The target was MraZ, a transcriptional regulator from Bacillota.

Target sequence: MLIGSYTHNVDAKGRIFIPAKWREDLGDTIIVTRGLMGDESRCLFAMSVESWKEYAARFSQLPITDASAQDIRRITFANACDCELDKQGRVLISSNLREFAGLENEATLIGVDNRVEIWSSKNWERKNALIAERCDKELERLARLGI

The binding site lay mostly on strands and loops. The target's strands supplied Y6, H8, N9, R15, F17 and R90, its loops supplied D11, A12, K13, P19, K87 and Q88, and a helix supplied A20. The binder was an 84-residue minibinder that faced this surface with helix 3, helix 4 and the loop between them.

Starting binder sequence: STEADRLLDEIDRLVDENASEDEIKAVNQKLLRAVKKASKAERKAAMKKADKIMLKVGKKYGDDSPMEDLENEALAKIQYMVDQ

Structure prediction before any mutation:
């Protein structure tokens, strides 16, 4: 189970350290692709090969006649990369994936059970603040109802 | 101005002065001991400074050089301590 949040630099070659606590779960080969978000947020998904196979299998259920679903499937598979963990615990993120996620010199890695999300730290800060605001408003509503 | 910070400044100077791998390795060992004793905030500061030195090493010695390997090993150990 992948949990926690870590901030790491992106080196000049585009390599990012994988937290040591996650390396056994992720394995030596990590599949990285564009994250699928329900909004305009841009992050990457990083998965073990096993988790990738389960994730990828969901796309086989999409109707072949649904052009939007097939385009999402194309982008996800076409941008997927088998990224090898090096001896120092880094993976190389391709330039196309770095450009998509807006990775510059700092990334925040989020454990989400069976995947890692890789965000530019700037974009994560913005996203996290929006998440916190939404949660605070729901708790305020519940408090007014006496819960 | 922690002990880790002073040792990182020494490594930065040694890199600028083209010091031997053995000399830098000896300071790296002292650095790792200092970082192990440091607070979380001090470890994060050390990591940022070590990253900057690693960029300099990469530019100066090139990819996959012995000096890059040496400093990358130290950086990975510091990162492990930060992630704890």

All structures and binding outcomes described here were computed, and none was measured. Each trial was made from, and compared with, the best design up to that point, called the baseline.

## Trial 1: D64E

The swap D64E, in the binder's loop, was predicted to bind worse. D64 had no stable contact with the target, and the E64 variant could not be placed on MraZ with confidence. Glutamate keeps the charge and adds only a methylene group, and the contacts did not explain the loss. The starting design remained the baseline.

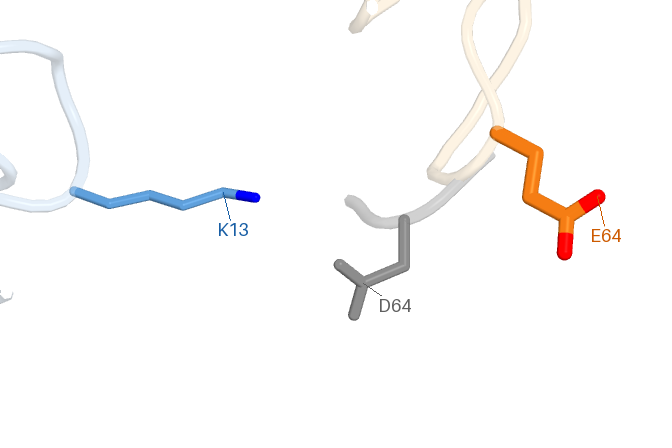
D64E overlaid on the baseline pose near target K13, with the old side chain in gray, the new one in orange and the target in blue. In every panel, a dashed line is a polar contact in that particular model; only those that persist from model to model count as bonds in the text.

## Trial 2: D83L

D83L, near the end of binder helix 4, was disfavored by the calculation. D83 had rested against target Y6 and P19, whereas the leucine variant had no reliable binding mode. Although such ring-bearing neighbors might seem to suit leucine, the result suggested that the polarity or charge of aspartate mattered here. The swap was dropped.

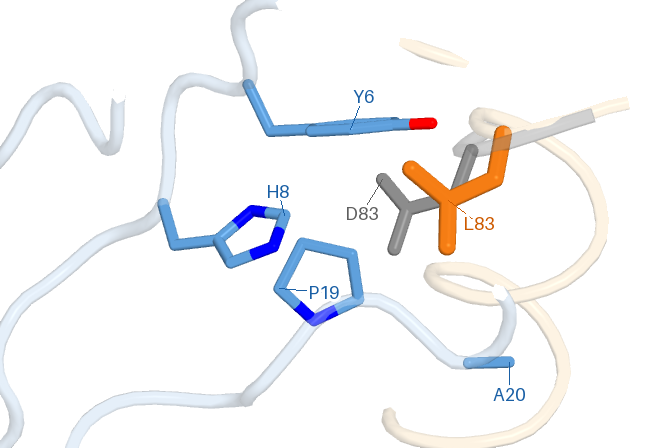
D83L superimposed on the baseline pose, with target Y6, H8, P19 and A20.

## Trial 3: D83W

Tryptophan at the same binder position, D83W, was predicted to weaken binding. The modelled complex became uncertain, so nothing could be shown to replace the contacts of D83 with target Y6 and P19. A broad aromatic surface apparently did not make up for the small carboxylate, and D83 was retained.

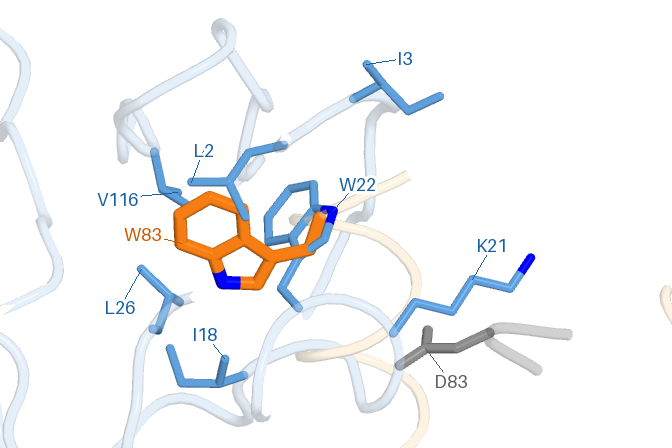
D83W laid onto the baseline pose, with target residues including I18, K21 and W22.

## Trial 4: L75F

The calculation disfavored L75F, in binder helix 4. L75 had made a hydrophobic contact with target F17, and with phenylalanine no dependable pose emerged. Aromatic rings can pair well, but they need room and a suitable angle, which this spot may not have offered. Leucine stayed in the baseline.

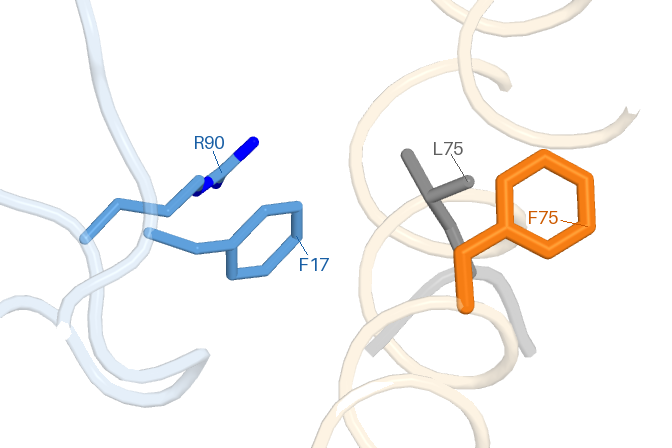
L75F beside target F17 and R90.

## Trial 5: D63P

D63P, in the binder's loop, was predicted to be harmless, though it brought no gain. D63 had lain against target K13 and formed a salt bridge with it. Proline kept the packing but could not pair with the charge, and binder M47 also lost contact with target F17. Those interactions therefore appeared dispensable in this design. The baseline was unchanged.

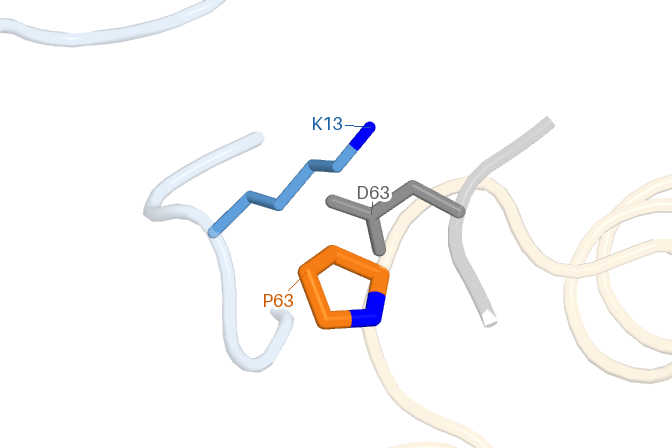
D63P next to target K13.

## Trial 6: D51N

With D51N, in helix 3, the binder was predicted to bind far better. D51 had touched and hydrogen-bonded to target N9, and N51 kept the contact without the hydrogen bond. Elsewhere, target K13 exchanged its salt bridges with binder D63 and E68 for pairing with D64, binder N72 settled against target R90, and binder M47 left target F17.

These shifts did not clearly account for so large a gain. One possibility is that a neutral amide is less costly than a carboxylate to withdraw from water beside an uncharged partner such as N9. The variant became the baseline.

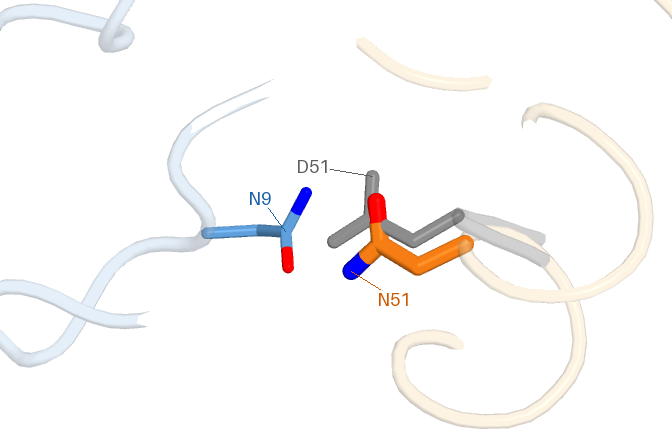
D51N alongside target N9.

## Trial 7: A76Y

A76Y, in binder helix 4, was predicted to be very harmful. A76 had sat against target F17 and Q88. Tyrosine preserved those contacts and added a hydrogen bond to target R23, so the contacts alone did not explain the result. Its bulk may have kept the helix from seating closely, at a cost that hydrogen bonding could not repay. The swap was not kept.

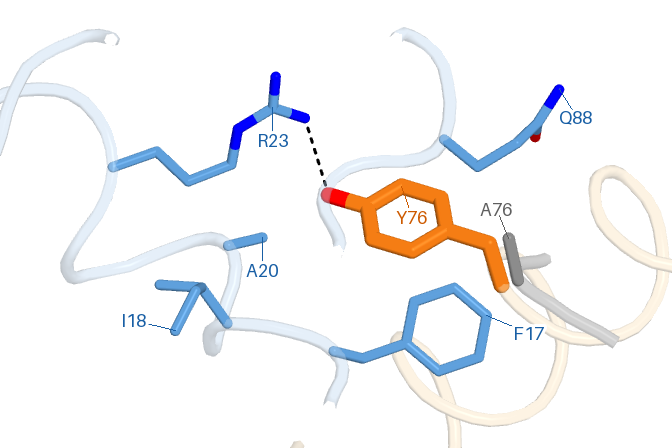
A76Y among target F17, I18, A20, R23 and Q88.

## Trial 8: A76V

A smaller swap at that binder position, A76V, was strongly disfavored by the calculation. Where alanine had fitted against target F17 and Q88, valine left the binder without a well-defined placement. Together with the tyrosine result, this suggested a need for a small side chain, and the lower helix propensity of valine may have added to the penalty. A76 was retained.

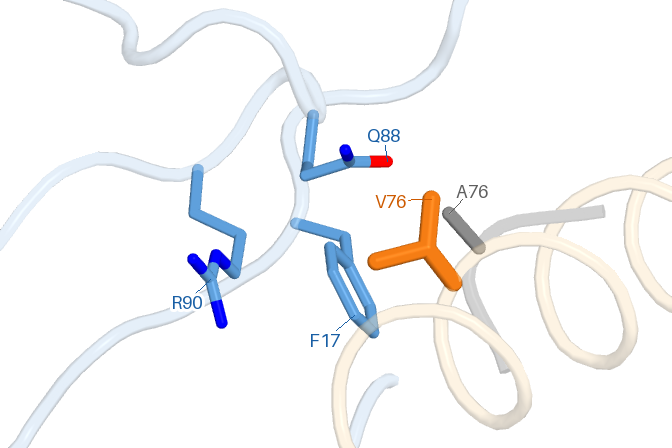
A76V with target F17, Q88 and R90.

## Trial 9: N72S

N72S, a turn earlier in binder helix 4, was predicted to strengthen binding. N72 had leaned on target R90 and hydrogen-bonded to it, while S72 only grazed target F17, Q88 and R90. Binder E68, however, gained a salt bridge with R90. The shorter side chain may have freed the arginine to reach a charged partner. S72 joined N51 in the baseline.

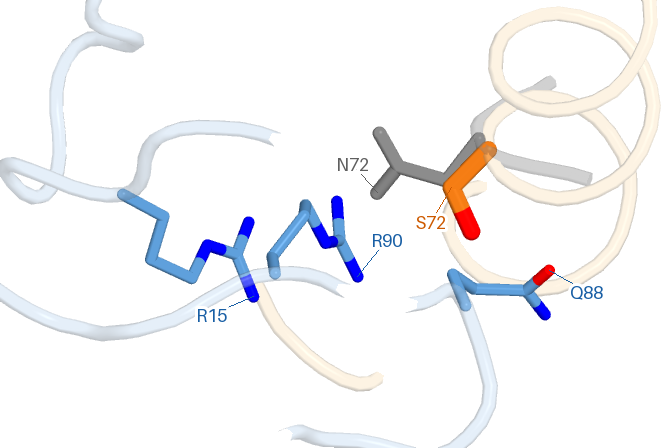
N72S near target R15, Q88 and R90.

## Trial 10: Y80L and D83P

The variant carrying Y80L and D83P, both in binder helix 4, was predicted to bind far worse. In the baseline, Y80 contacted target A20, and D83 now lay against target Y6 and H8, with a hydrogen bond to H8. The variant gave no trustworthy complex. Leucine has less reach than tyrosine, and proline removes the carboxylate and can distort a helix, but their effects could not be separated. Neither swap was carried forward.

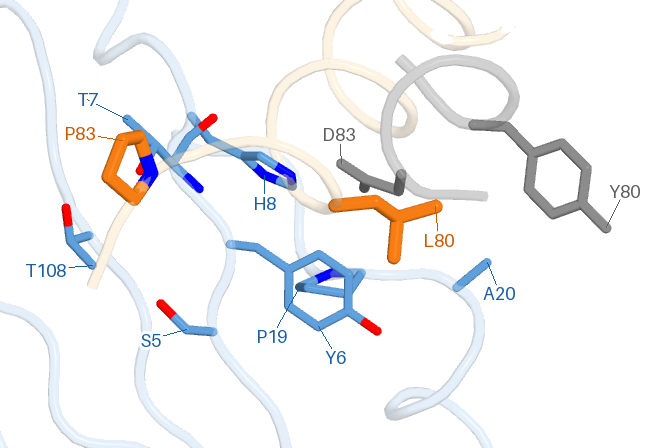
Y80L and D83P overlaid on the baseline pose, with target residues including Y6, H8, P19 and A20.

## Trial 11: D83F

On its own, the binder swap D83F was predicted to weaken binding greatly. The phenylalanine side chain could not reproduce the hydrogen bond from D83 to target H8, and the binder's position was no longer well determined. As with leucine and tryptophan, a hydrophobic residue seemed a poor substitute for aspartate, despite the nearby ring of target Y6. The baseline stood.

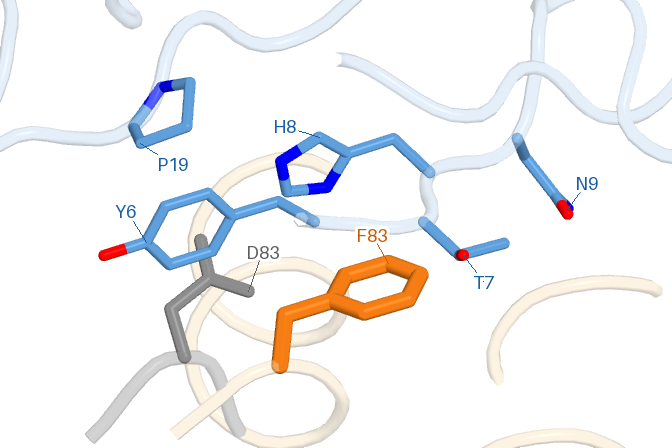
D83F with target Y6, T7, H8, N9 and P19.

## Trial 12: M47K

The calculation strongly disfavored M47K, in binder helix 3. M47 had touched target F17 in the starting design but had no persistent contact in this baseline, and the lysine variant could not be reliably positioned. The contacts thus gave no direct explanation. A positive charge may have been unwelcome near a hydrophobic patch on a site already rich in lysine and arginine. Methionine was kept.

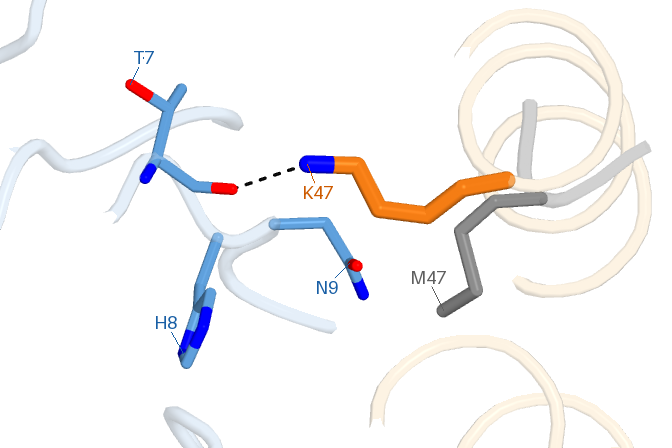
M47K near target T7, H8 and N9.

## Trial 13: D64Y and D83Q

Combining D64Y in the binder's loop with D83Q in helix 4 was predicted to be very harmful. D64 had formed a salt bridge with target K13, and D83 had engaged target Y6 and H8. No convincing binding mode remained. Each swap removed a negative charge, which plausibly reduced attraction to this basic site, although neither could be singled out. Both were discarded.

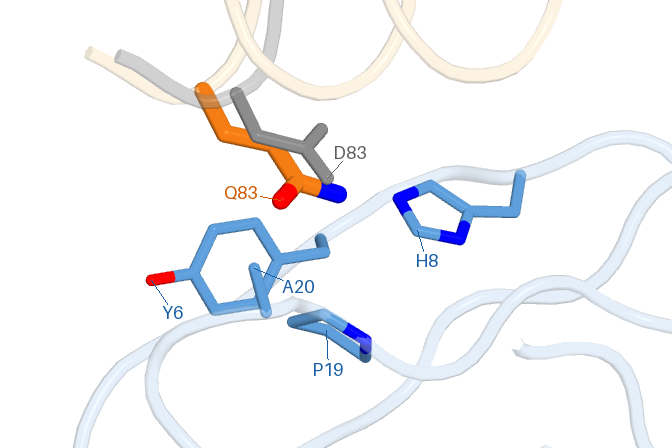
D83Q superimposed on the baseline pose, with target Y6, H8, P19 and A20.

## Trial 14: M54N and L55N

The adjacent swaps M54N and L55N, in binder helix 3, were together favored by the calculation. M54 had made no lasting target contact, and N54 only brushed target R15 and R90. L55 had scarcely reached target A12, whereas N55 packed against it and hydrogen-bonded to its backbone. In addition, binder M47 regained target F17, binder D63 formed a salt bridge with target R15, and binder D69 met target K87.

An amide can satisfy exposed backbone groups in a loop, which leucine cannot, so polar residues may have suited this stretch better. Neither swap was tested alone, and they entered the baseline as a pair.

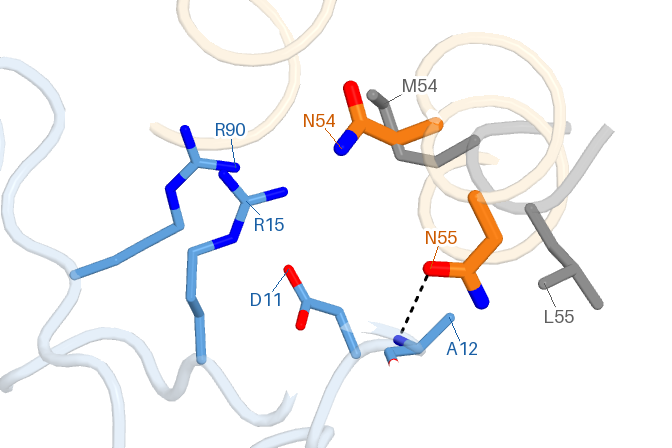
M54N and L55N with target D11, A12, R15 and R90.

## Trial 15: N54L and D83E

With N54L in helix 3 and D83E in helix 4, the binder was predicted to bind far worse. N54 had been in marginal contact with target R15 and R90, and D83 had held its place against target Y6 and H8. The variant's pose was too uncertain to interpret. Longer glutamate may have misplaced the carboxylate relative to H8, or leucine may have suited the nearby arginines poorly, and the trial did not distinguish these causes. Neither swap was adopted.

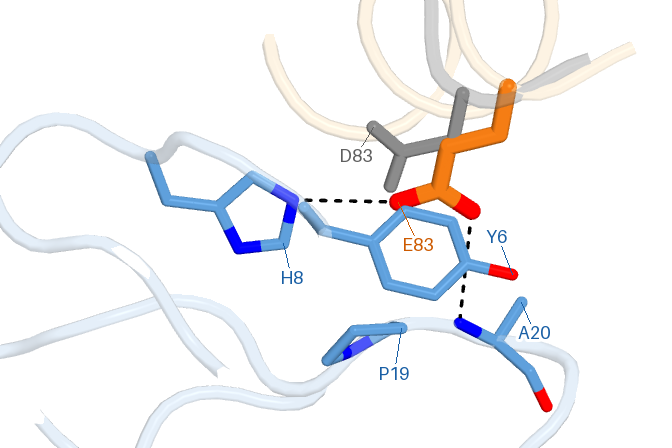
D83E beside target Y6, H8, P19 and A20.

## Trial 16: D63E

D63E, in the binder's loop, left predicted binding about the same. D63 had formed salt bridges with target K13 and R15. E63 still touched K13 but paired only with R15, while binder N51 gained a hydrogen bond to target N9. In agreement with the proline result, position 63 appeared tolerant of change. The baseline kept D63.

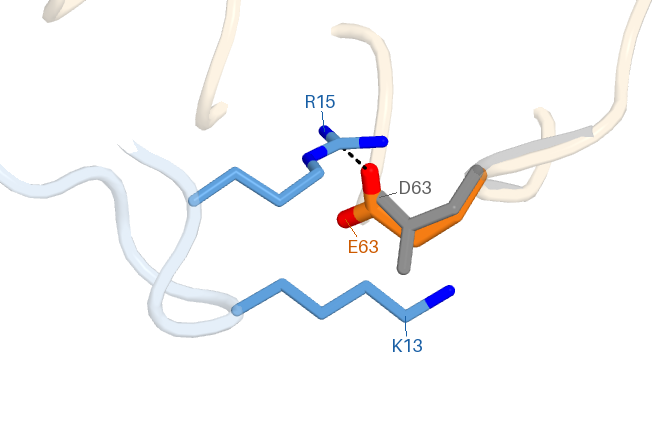
D63E with target K13 and R15.

## Final design and target preferences

The best design was the variant from trial 14, carrying D51N, M54N, L55N and N72S. It was predicted to bind far better than the starting design, and its interface was modelled with confidence.

Final binder sequence: STEADRLLDEIDRLVDENASEDEIKAVNQKLLRAVKKASKAERKAAMKKANKINNKVGKKYGDDSPMEDLESEALAKIQYMVDQ

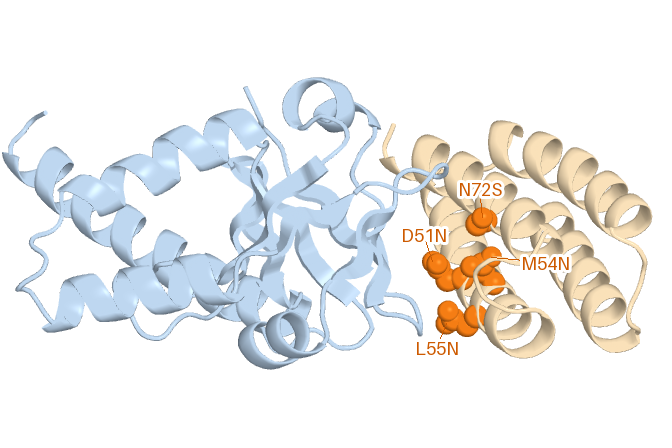
The whole final complex, with MraZ in pale blue, the binder in pale orange and the side chains that differ from the start as orange spheres.

The predictions favored a closely fitted hydrophobic patch around target F17, formed by binder M47, L75 and A76 and bordered by Q79, which also hydrogen-bonded to target H8. Leucine was preferred to phenylalanine at 75, and alanine to valine or tyrosine at 76. Further along helix 4, Y80 covered target A20, and D83 lay against target Y6 and hydrogen-bonded to H8. Every variant lacking D83 was disfavored, although only its replacements by leucine, tryptophan and phenylalanine were tested alone. Q79 was never varied, and Y80 was changed only in combination.

Around this patch, the predictions favored small, neutral polar side chains: asparagine at binder position 51 against target N9, asparagines at 54 and 55 with the latter on the backbone of target A12, and serine at 72, which in the final model touched target Q88 and hydrogen-bonded to R90. Acidic binder residues met the target's basic ones, with D63 pairing with K13 and R15, E68 with R15 and R90, and D69 with K87. Of these, position 63 tolerated proline or glutamate.

The changes to avoid, according to the predictions, were extra bulk at binder positions 75 and 76, lysine at 47, glutamate at 64, a return to aspartate at 51 and a hydrophobic residue in place of D83.